The target is a DUF7718 domain-containing protein from Halobacteria, possibly just one domain of it: MERFDSSDLGDYRGDTYLLVGFVEPDPHEYDEFDPAEDAVNYGWTLVQKAESPLDENVEIARMDTRHGQPHLDKEYLPRGTNEERKIFLEDGYSFERMRDYLLENWQKFADLHIHYNE

The starting design is a 93-residue minibinder: QSKFLPMNYAQKRILRFIYNLLMGKPEKAKYLEELLRKQGKTNAANLVRELAKKGELSVENLRKVAEAVAKESSEEEARKLLINFEELVRRAQ

Structure prediction before any mutation:
């Protein structure tokens, strides 16, 4: 999927966060891309930003429509955690609704990420 | 080109906060202290607190912080931490 939008969410507990939107097909090939009408697949990733040469951007939560059904991926969970990583969402869960959900809850996801990985 | 030894998230976060202090962001010291206390690295956390309180977050004092963290870490973690710390100092200059 190709990057379509991004928003700086700001600082929280010593880290800085981004919300990045992705769509399919490539919006670059359109004069005006409308996710509601043109996107075959879409999603958003909540990212903790790299802040040193040692760091890299870390995905902490992801919502997307790939594999045929909207879902939330709990990227904050370490690998091998005995907990459901993927939560399926209702069909028709929109690009904008995914954005709104992550905007409403990003600090809770940041807290979970810190809790599980710190 | 990366000259950093691989570290887990929690250790990288310690060094990220130290780097922020090297770059003149003293407001990050409270997060470093909190992280060190959560890991049981009490001597290092106390040192961070005292240095921040005095406004003495120089490169030399931050090296002392890194060494205090290393003393309260496993041998392998300590080695990686100190090697990566010196690389961060080099890049901060």
């Amino acid at each position: 999927m190709e990057r379509f939008d991004s928003s700086d969410l700001g600082d929280y507990r010593g880290d800085t966060y981004l919300l990045v939107g992705f769509v399919e097909p490539d919006p670059h090939e359109y004069d005006e891309f409308d996710p509601a009408e043109d996107a075959v697949n879409y999603g958003w990733t909540l990212v903790q930003k790299a802040e040193s040469p040692l760091d890299e951007n870390v995905e902490i939560a992801r919502m997307d429509t790939r594999h045929g059904q909207p879902h939330l991926d709990k990227e904050y969970l370490p690998r091998g955690t005995n907990e459901e990583r993927k939560i399926f969402l209702e069909d028709g869960y929109s690009f904008e609704r995914m954005r709104d959900y992550l905007l409403e809850n990003w600090q809770k996801f940041a807290d979970l990420h810190i809790h599980y990985n710190e | 080109q990366s000259k950093f030894l691989p570290m887990n998230y929690a250790q990288k976060r310690i060094l990220r906060f130290i780097y922020n202090l090297l770059m003149g962001k003293p407001e990050k010291a409270k997060y470093l202290e909190e992280l060190l206390r959560k890991q049981g690295k009490t001597n290092a956390a106390n040192l961070v607190r005292e240095l921040a309180k005095k406004g003495e977050l120089s490169v030399e004092n931050l090296r002392k912080v890194a060494e205090a963290v290393a003393k309260e870490s496993s041998e392998e973690e300590a080695r990686k931490l100190l090697i990566n710390f010196e690389e961060l100092v080099r890049r901060a200059q």

The site consists largely of the target's loops. One stretch runs through Glu51, Ser52, Pro53, Leu54 and Asp55, while another holds Arg13 and Gly14, with Asp15 on the adjoining strand. The target's Gln48, His113, Asn117 and terminal Glu118 also take part. The binder faces them with helices 1, 2 and 5 and a loop near its N-terminus.

All structures and outcomes here are computed, so they are predictions of binding rather than measurements. Each design makes one swap in the baseline, the best binder so far.

## Design 1: position 16

Problem: What happens on changing the binder's arginine 16 to phenylalanine, in helix 1?

Solution: The swap is predicted to diminish binding sharply. Arg16 forms salt bridges with the target's Asp15 and Asp55 and lies against Glu51. With phenylalanine, no reliable pose emerges. A large, rigid ring may fit poorly among these acidic side chains.

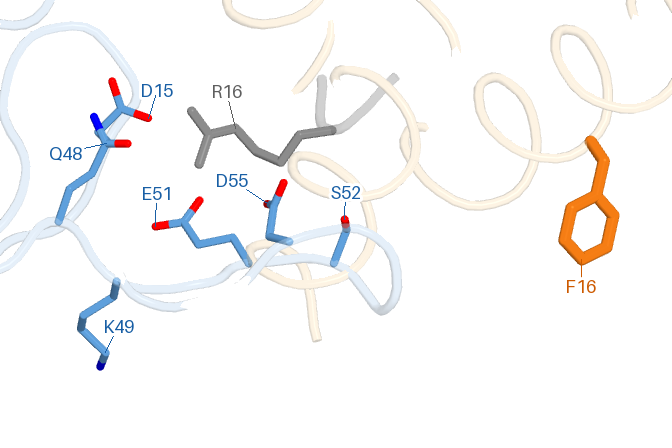
Arginine 16 (old side chain, gray) to phenylalanine (new, orange), laid onto the earlier pose, with the target's Asp15, Glu51 and Asp55 among the residues in blue. Only one of the repeated predictions is pictured each time, with dashes for its possible hydrogen bonds; a bond that most other predictions lack is treated as absent in the text.

## Design 2: position 88

Problem: How does leucine 88 to isoleucine, in helix 5, fare?

Solution: It is predicted to be harmless. Leu88 rests on the target's Pro53, whereas isoleucine only grazes Leu54. New contacts from the binder's Arg16 to Ser52 and Asn20 to the Glu51 backbone may compensate. The baseline stays.

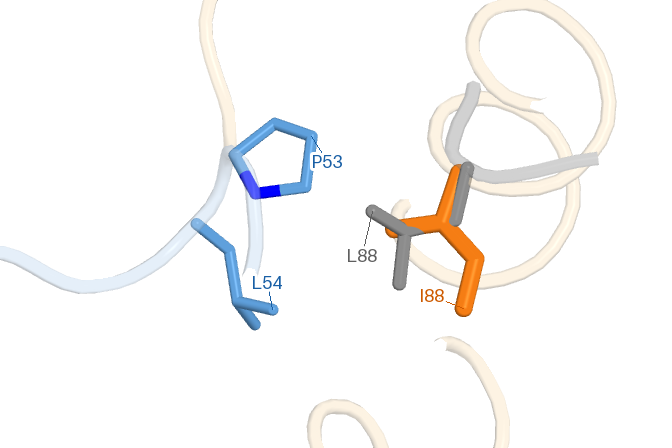
Leucine 88 to isoleucine, with the target's Pro53 and Leu54.

## Design 3: position 28

Problem: What comes of lysine 28 to alanine, in helix 2?

Solution: Affinity is expected to stay about level. Lys28 hydrogen-bonds to the backbone of the target's Gly14 and pairs with Glu51, while alanine makes no lasting contact. The binder's Arg16 gives up its salt bridge to Asp55 and takes over the bond to Gly14, which may cover the loss. The swap is not kept.

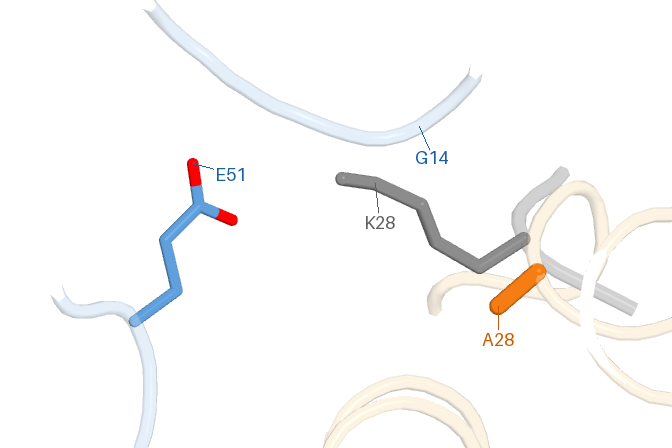
Lysine 28 to alanine, with the target's Gly14 and Glu51.

## Design 4: position 19

Problem: What does tyrosine 19 to proline do in helix 1?

Solution: The calculation strongly disfavors it. Tyr19 lies against the target's Ser52 and Pro53, and the proline variant finds no dependable pose. Proline removes the ring and cannot donate a helical backbone hydrogen bond, so lost packing, a distorted helix or both could be responsible.

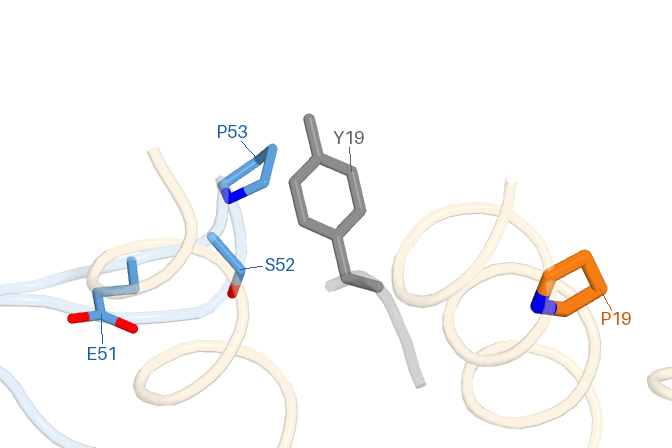
Tyrosine 19 to proline, laid onto the earlier pose, with the target's Glu51, Ser52 and Pro53.

## Design 5: position 16

Problem: How does arginine 16 to valine fare?

Solution: This swap is predicted to boost binding. Valine gives up the salt bridges to the target's Asp15 and Asp55 and nestles against Ser52 and Asp55. Elsewhere, the binder's Lys28 settles against Gly14, Leu88 reaches Leu54 and Glu34 pairs with the target's Arg13. Meanwhile Lys38 loses its salt bridge to Glu118, and the binder's Arg13 loses a backbone hydrogen bond.

A compact side chain may let the surfaces fit more closely, which would explain why valine and phenylalanine fare so differently. Val16 joins the baseline.

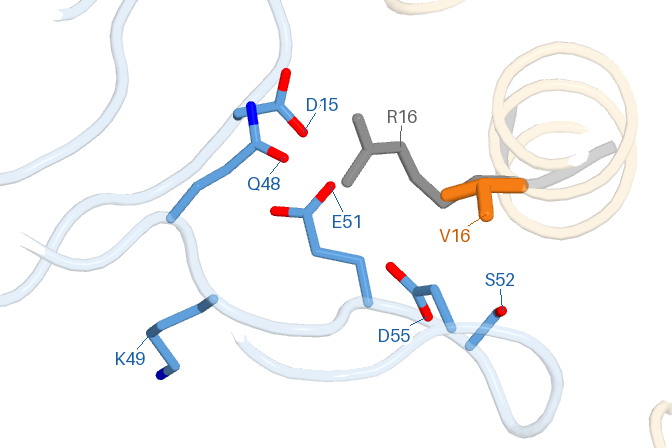
Arginine 16 to valine, with target residues including Asp15, Ser52 and Asp55.

## Design 6: position 35

Problem: What follows from leucine 35 to isoleucine, in helix 2?

Solution: The calculation is indifferent. Either side chain leans on the target's Glu118, so moving the branch point seems to matter little. Leu35 stays.

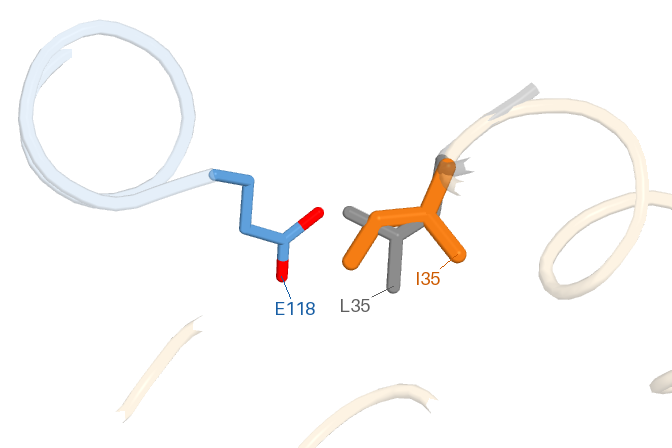
Leucine 35 to isoleucine, with the target's Glu118.

## Design 7: position 13

Problem: What happens on changing the binder's arginine 13 to glutamine, in helix 1?

Solution: Affinity is expected to fall steeply. The arginine forms salt bridges with the target's Asp15 and Glu118, but neutral glutamine offers only a hydrogen bond to Asp15. The binder's Glu34, Leu35 and Leu88 also lose contacts, although Lys38 regains its salt bridge to Glu118. This acidic spot probably needs a positive charge.

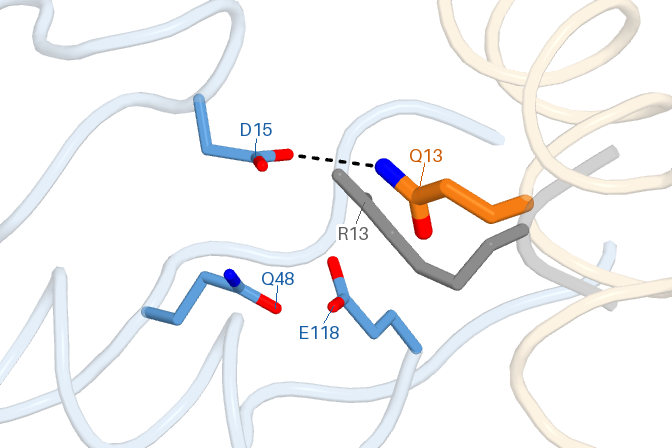
Arginine 13 to glutamine, with the target's Asp15, Gln48 and Glu118.

## Design 8: position 35

Problem: How does leucine 35 to methionine compare?

Solution: Predicted binding hardly moves. Methionine touches the target's Glu118 as leucine and isoleucine do, suggesting that a hydrophobic side chain of roughly this size is enough. The baseline is unchanged.

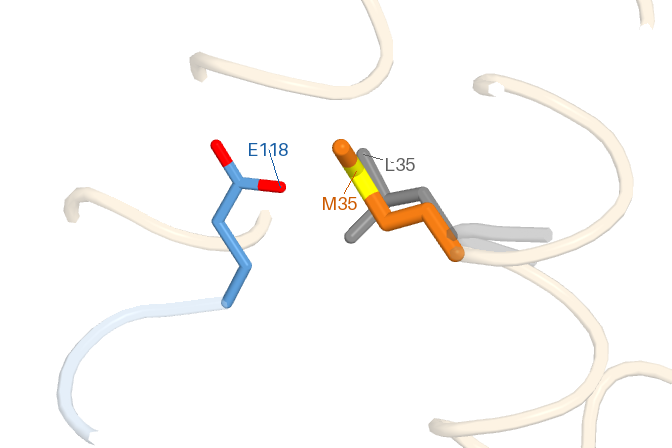
Leucine 35 to methionine, with the target's Glu118.

## Design 9: position 28

Problem: What is the effect of lysine 28 to leucine?

Solution: The swap is predicted to be harmless. Leucine loses the hydrogen bond to the target's Gly14 and the salt bridge to Glu51, but still lies against Gly14. The binder's Asn20 also gains a bond to the Glu51 backbone. The charge at position 28 appears dispensable, though Lys28 remains in the baseline.

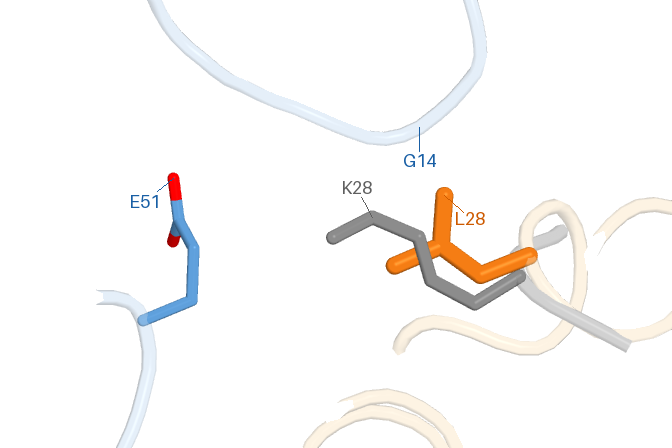
Lysine 28 to leucine, with the target's Gly14 and Glu51.

## Design 10: position 31

Problem: What comes of tyrosine 31 to phenylalanine, in helix 2?

Solution: No real change in affinity is expected. Both rings rest against the target's Arg13 and Gly14, so the hydroxyl seems to add little. Tyr31 stays.

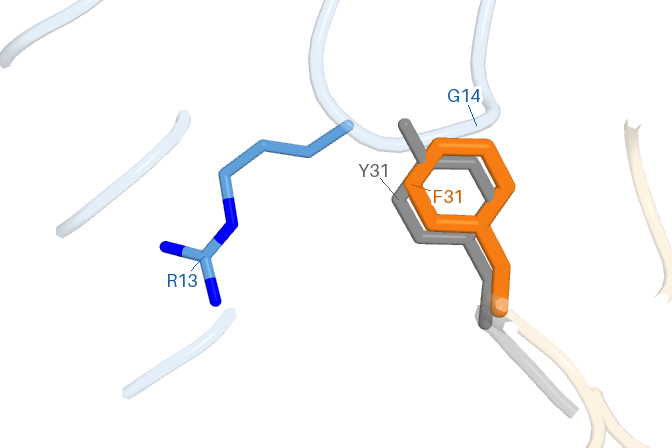
Tyrosine 31 to phenylalanine, with the target's Arg13 and Gly14.

## Design 11: position 20

Problem: How does asparagine 20 to histidine, in helix 1, fare?

Solution: It is neither favored nor disfavored by the calculation. Asn20 hydrogen-bonds to the target's Glu51, and histidine lies against that residue instead. The binder's Val16 loses touch with Ser52, and Lys28 loses its Gly14 packing and Glu51 salt bridge. The contacts do not explain why this costs so little. Asn20 is retained.

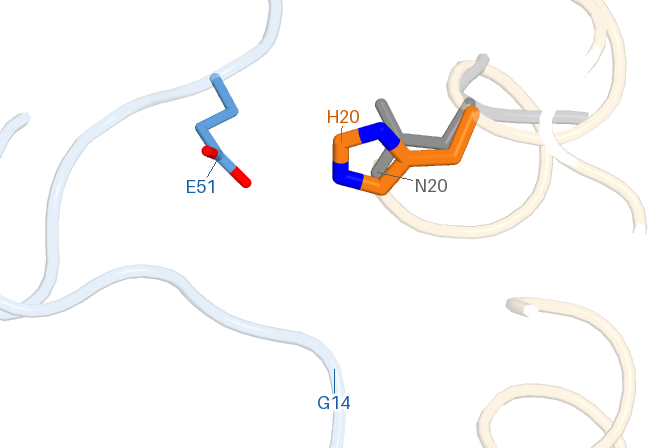
Asparagine 20 to histidine, with the target's Gly14 and Glu51.

## Design 12: position 28

Problem: What does lysine 28 to alanine do now that the baseline carries Val16?

Solution: This time it is predicted to be harmful. Alanine again loses hold of the target's Gly14 and Glu51. The binder's Val16 parts from Ser52 and Glu34 from the target's Arg13, though Ala10 gains contact with Glu118.

In design 3, Arg16 stepped in to bond with Gly14, which valine's side chain cannot do. Together with the leucine result, this suggests that something must reach Gly14, and that a swap's effect depends on its neighbors.

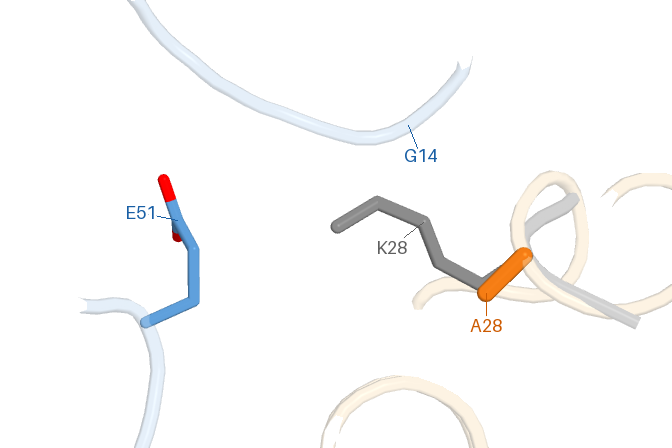
Lysine 28 to alanine in the Val16 binder, with the target's Gly14 and Glu51.

## Design 13: position 88

Problem: What happens with leucine 88 to tyrosine?

Solution: Binding is predicted to diminish greatly. Like leucine, tyrosine touches the target's Pro53 and Leu54, and it adds packing and a hydrogen bond with Ser52. The contacts alone do not account for the drop. Since isoleucine was tolerated earlier, the larger ring may crowd the loop.

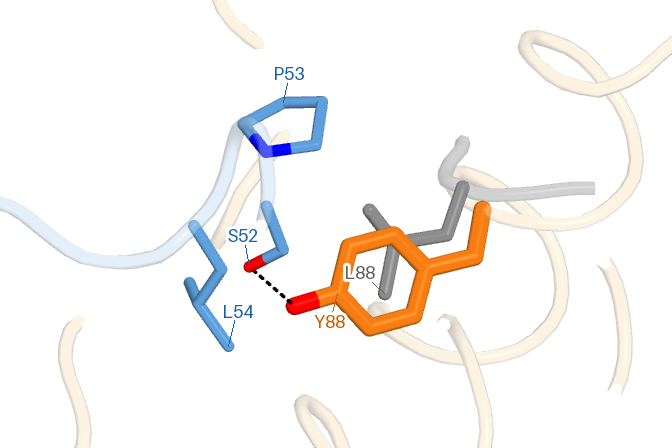
Leucine 88 to tyrosine, with the target's Ser52, Pro53 and Leu54.

## Design 14: position 4

Problem: What follows from phenylalanine 4 to glutamine, in the binder's N-terminal loop?

Solution: The swap is expected to reduce affinity considerably. Phe4 covers the target's Pro53 and Leu54, while glutamine reaches only Leu54. The binder's Lys12 and Leu15 also lose Leu54, and Val16 loses Ser52. The ring probably anchors a hydrophobic cluster that a polar amide cannot hold together.

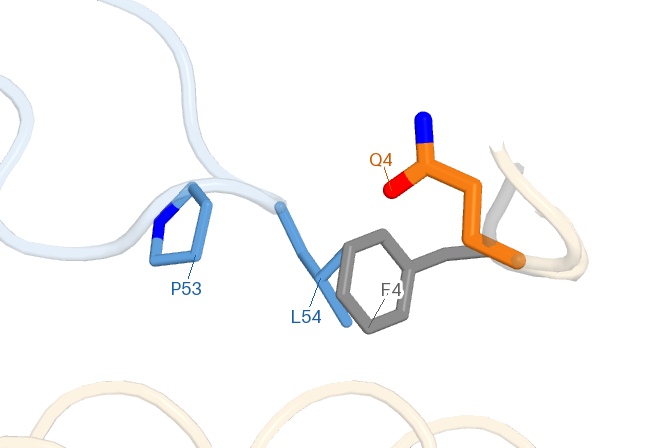
Phenylalanine 4 to glutamine, with the target's Pro53 and Leu54.

## Design 15: position 16

Problem: How does valine 16 to alanine compare?

Solution: The calculation disfavors it. Alanine only brushes the target's Ser52 and Asp55, where valine sits snugly, and the binder's Leu88 loses contact with Leu54. Alanine seems too small to fill this space, just as phenylalanine seems too bulky.

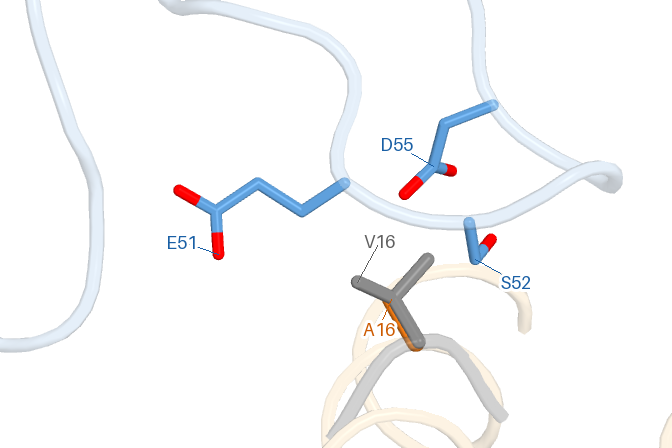
Valine 16 to alanine, with the target's Glu51, Ser52 and Asp55.

## Design 16: position 13

Problem: What is the effect of changing the binder's arginine 13 to lysine?

Solution: It is predicted to be helpful. Lysine keeps the salt bridge to the target's Asp15 and still lies against Glu118, though it no longer pairs with that residue's charge. The binder's Glu34 also loses its salt bridge to the target's Arg13.

Retaining the positive charge plausibly explains why lysine does better than glutamine, but the contacts do not show why it beats arginine. Lys13 joins the baseline.

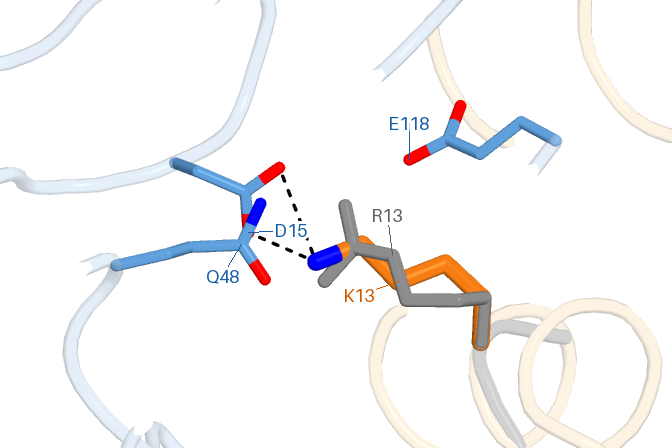
Arginine 13 to lysine, with the target's Asp15, Gln48 and Glu118.

## Design 17: position 20

Problem: What comes of asparagine 20 to leucine?

Solution: A large loss of affinity is predicted. The hydrogen bond to the target's Glu51 disappears, leucine finds no stable contact, and the binder adopts a different pose. Because histidine was tolerated, a polar side chain may matter more here than that particular bond, though the changed pose makes this uncertain.

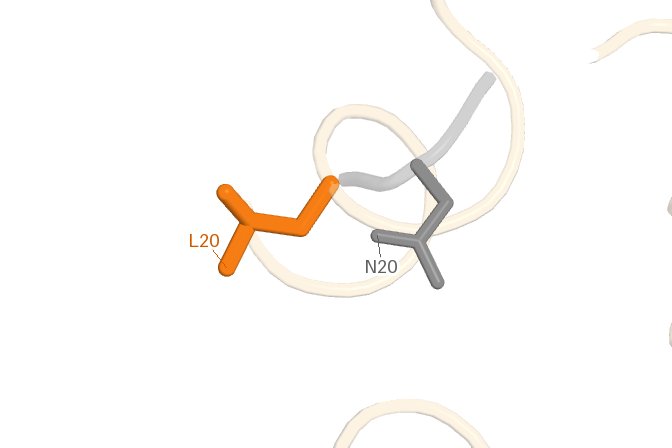
Asparagine 20 to leucine, with the old binder laid onto the new pose and no target residue close enough to draw.

## The resulting binder

The best binder overall is design 16, which carries arginine 16 to valine and arginine 13 to lysine. It is strongly favored over the starting design, and its interface is predicted with confidence.

Its sequence is: QSKFLPMNYAQKKILVFIYNLLMGKPEKAKYLEELLRKQGKTNAANLVRELAKKGELSVENLRKVAEAVAKESSEEEARKLLINFEELVRRAQ

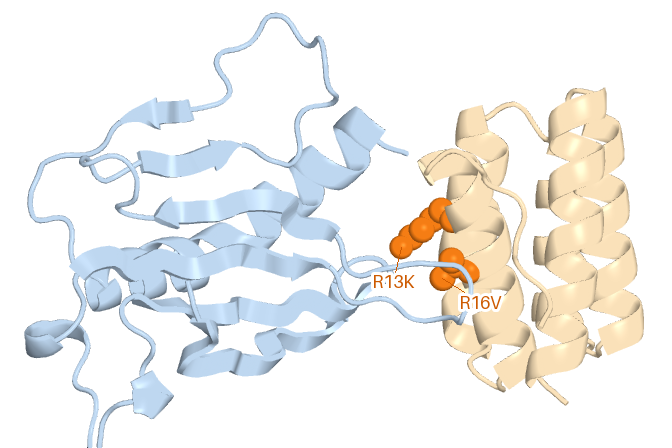
The whole final complex, with the target pale blue, the binder pale orange and the changed side chains Lys13 and Val16 as orange spheres.

## What this target wants

The predictions favor hydrophobic cover for the target's Pro53 and Leu54, supplied by the binder's Phe4, Leu15, Tyr19 and Leu88. They support a ring at position 4 and a medium aliphatic side chain at 88. Beside the target's Ser52 and Asp55, they prefer compact valine at position 16, even over a salt-bridging arginine.

Toward the target's Asp15, the calculation favors a positive charge at binder position 13, with lysine ahead of arginine. Position 20 does best with a polar residue facing Glu51. Once Val16 is present, position 28 appears to need enough length to reach Gly14, as lysine and leucine have.

Position 31 accepts tyrosine or phenylalanine, and position 35 accepts leucine, isoleucine or methionine. The binder's Tyr9 hydrogen-bonds to the target's Gln48 and His113, but no swap tests its importance.

The predictions argue against glutamine at 4 or 13, phenylalanine or alanine at 16, proline at 19, leucine at 20, tyrosine at 88, and alanine at 28 alongside Val16.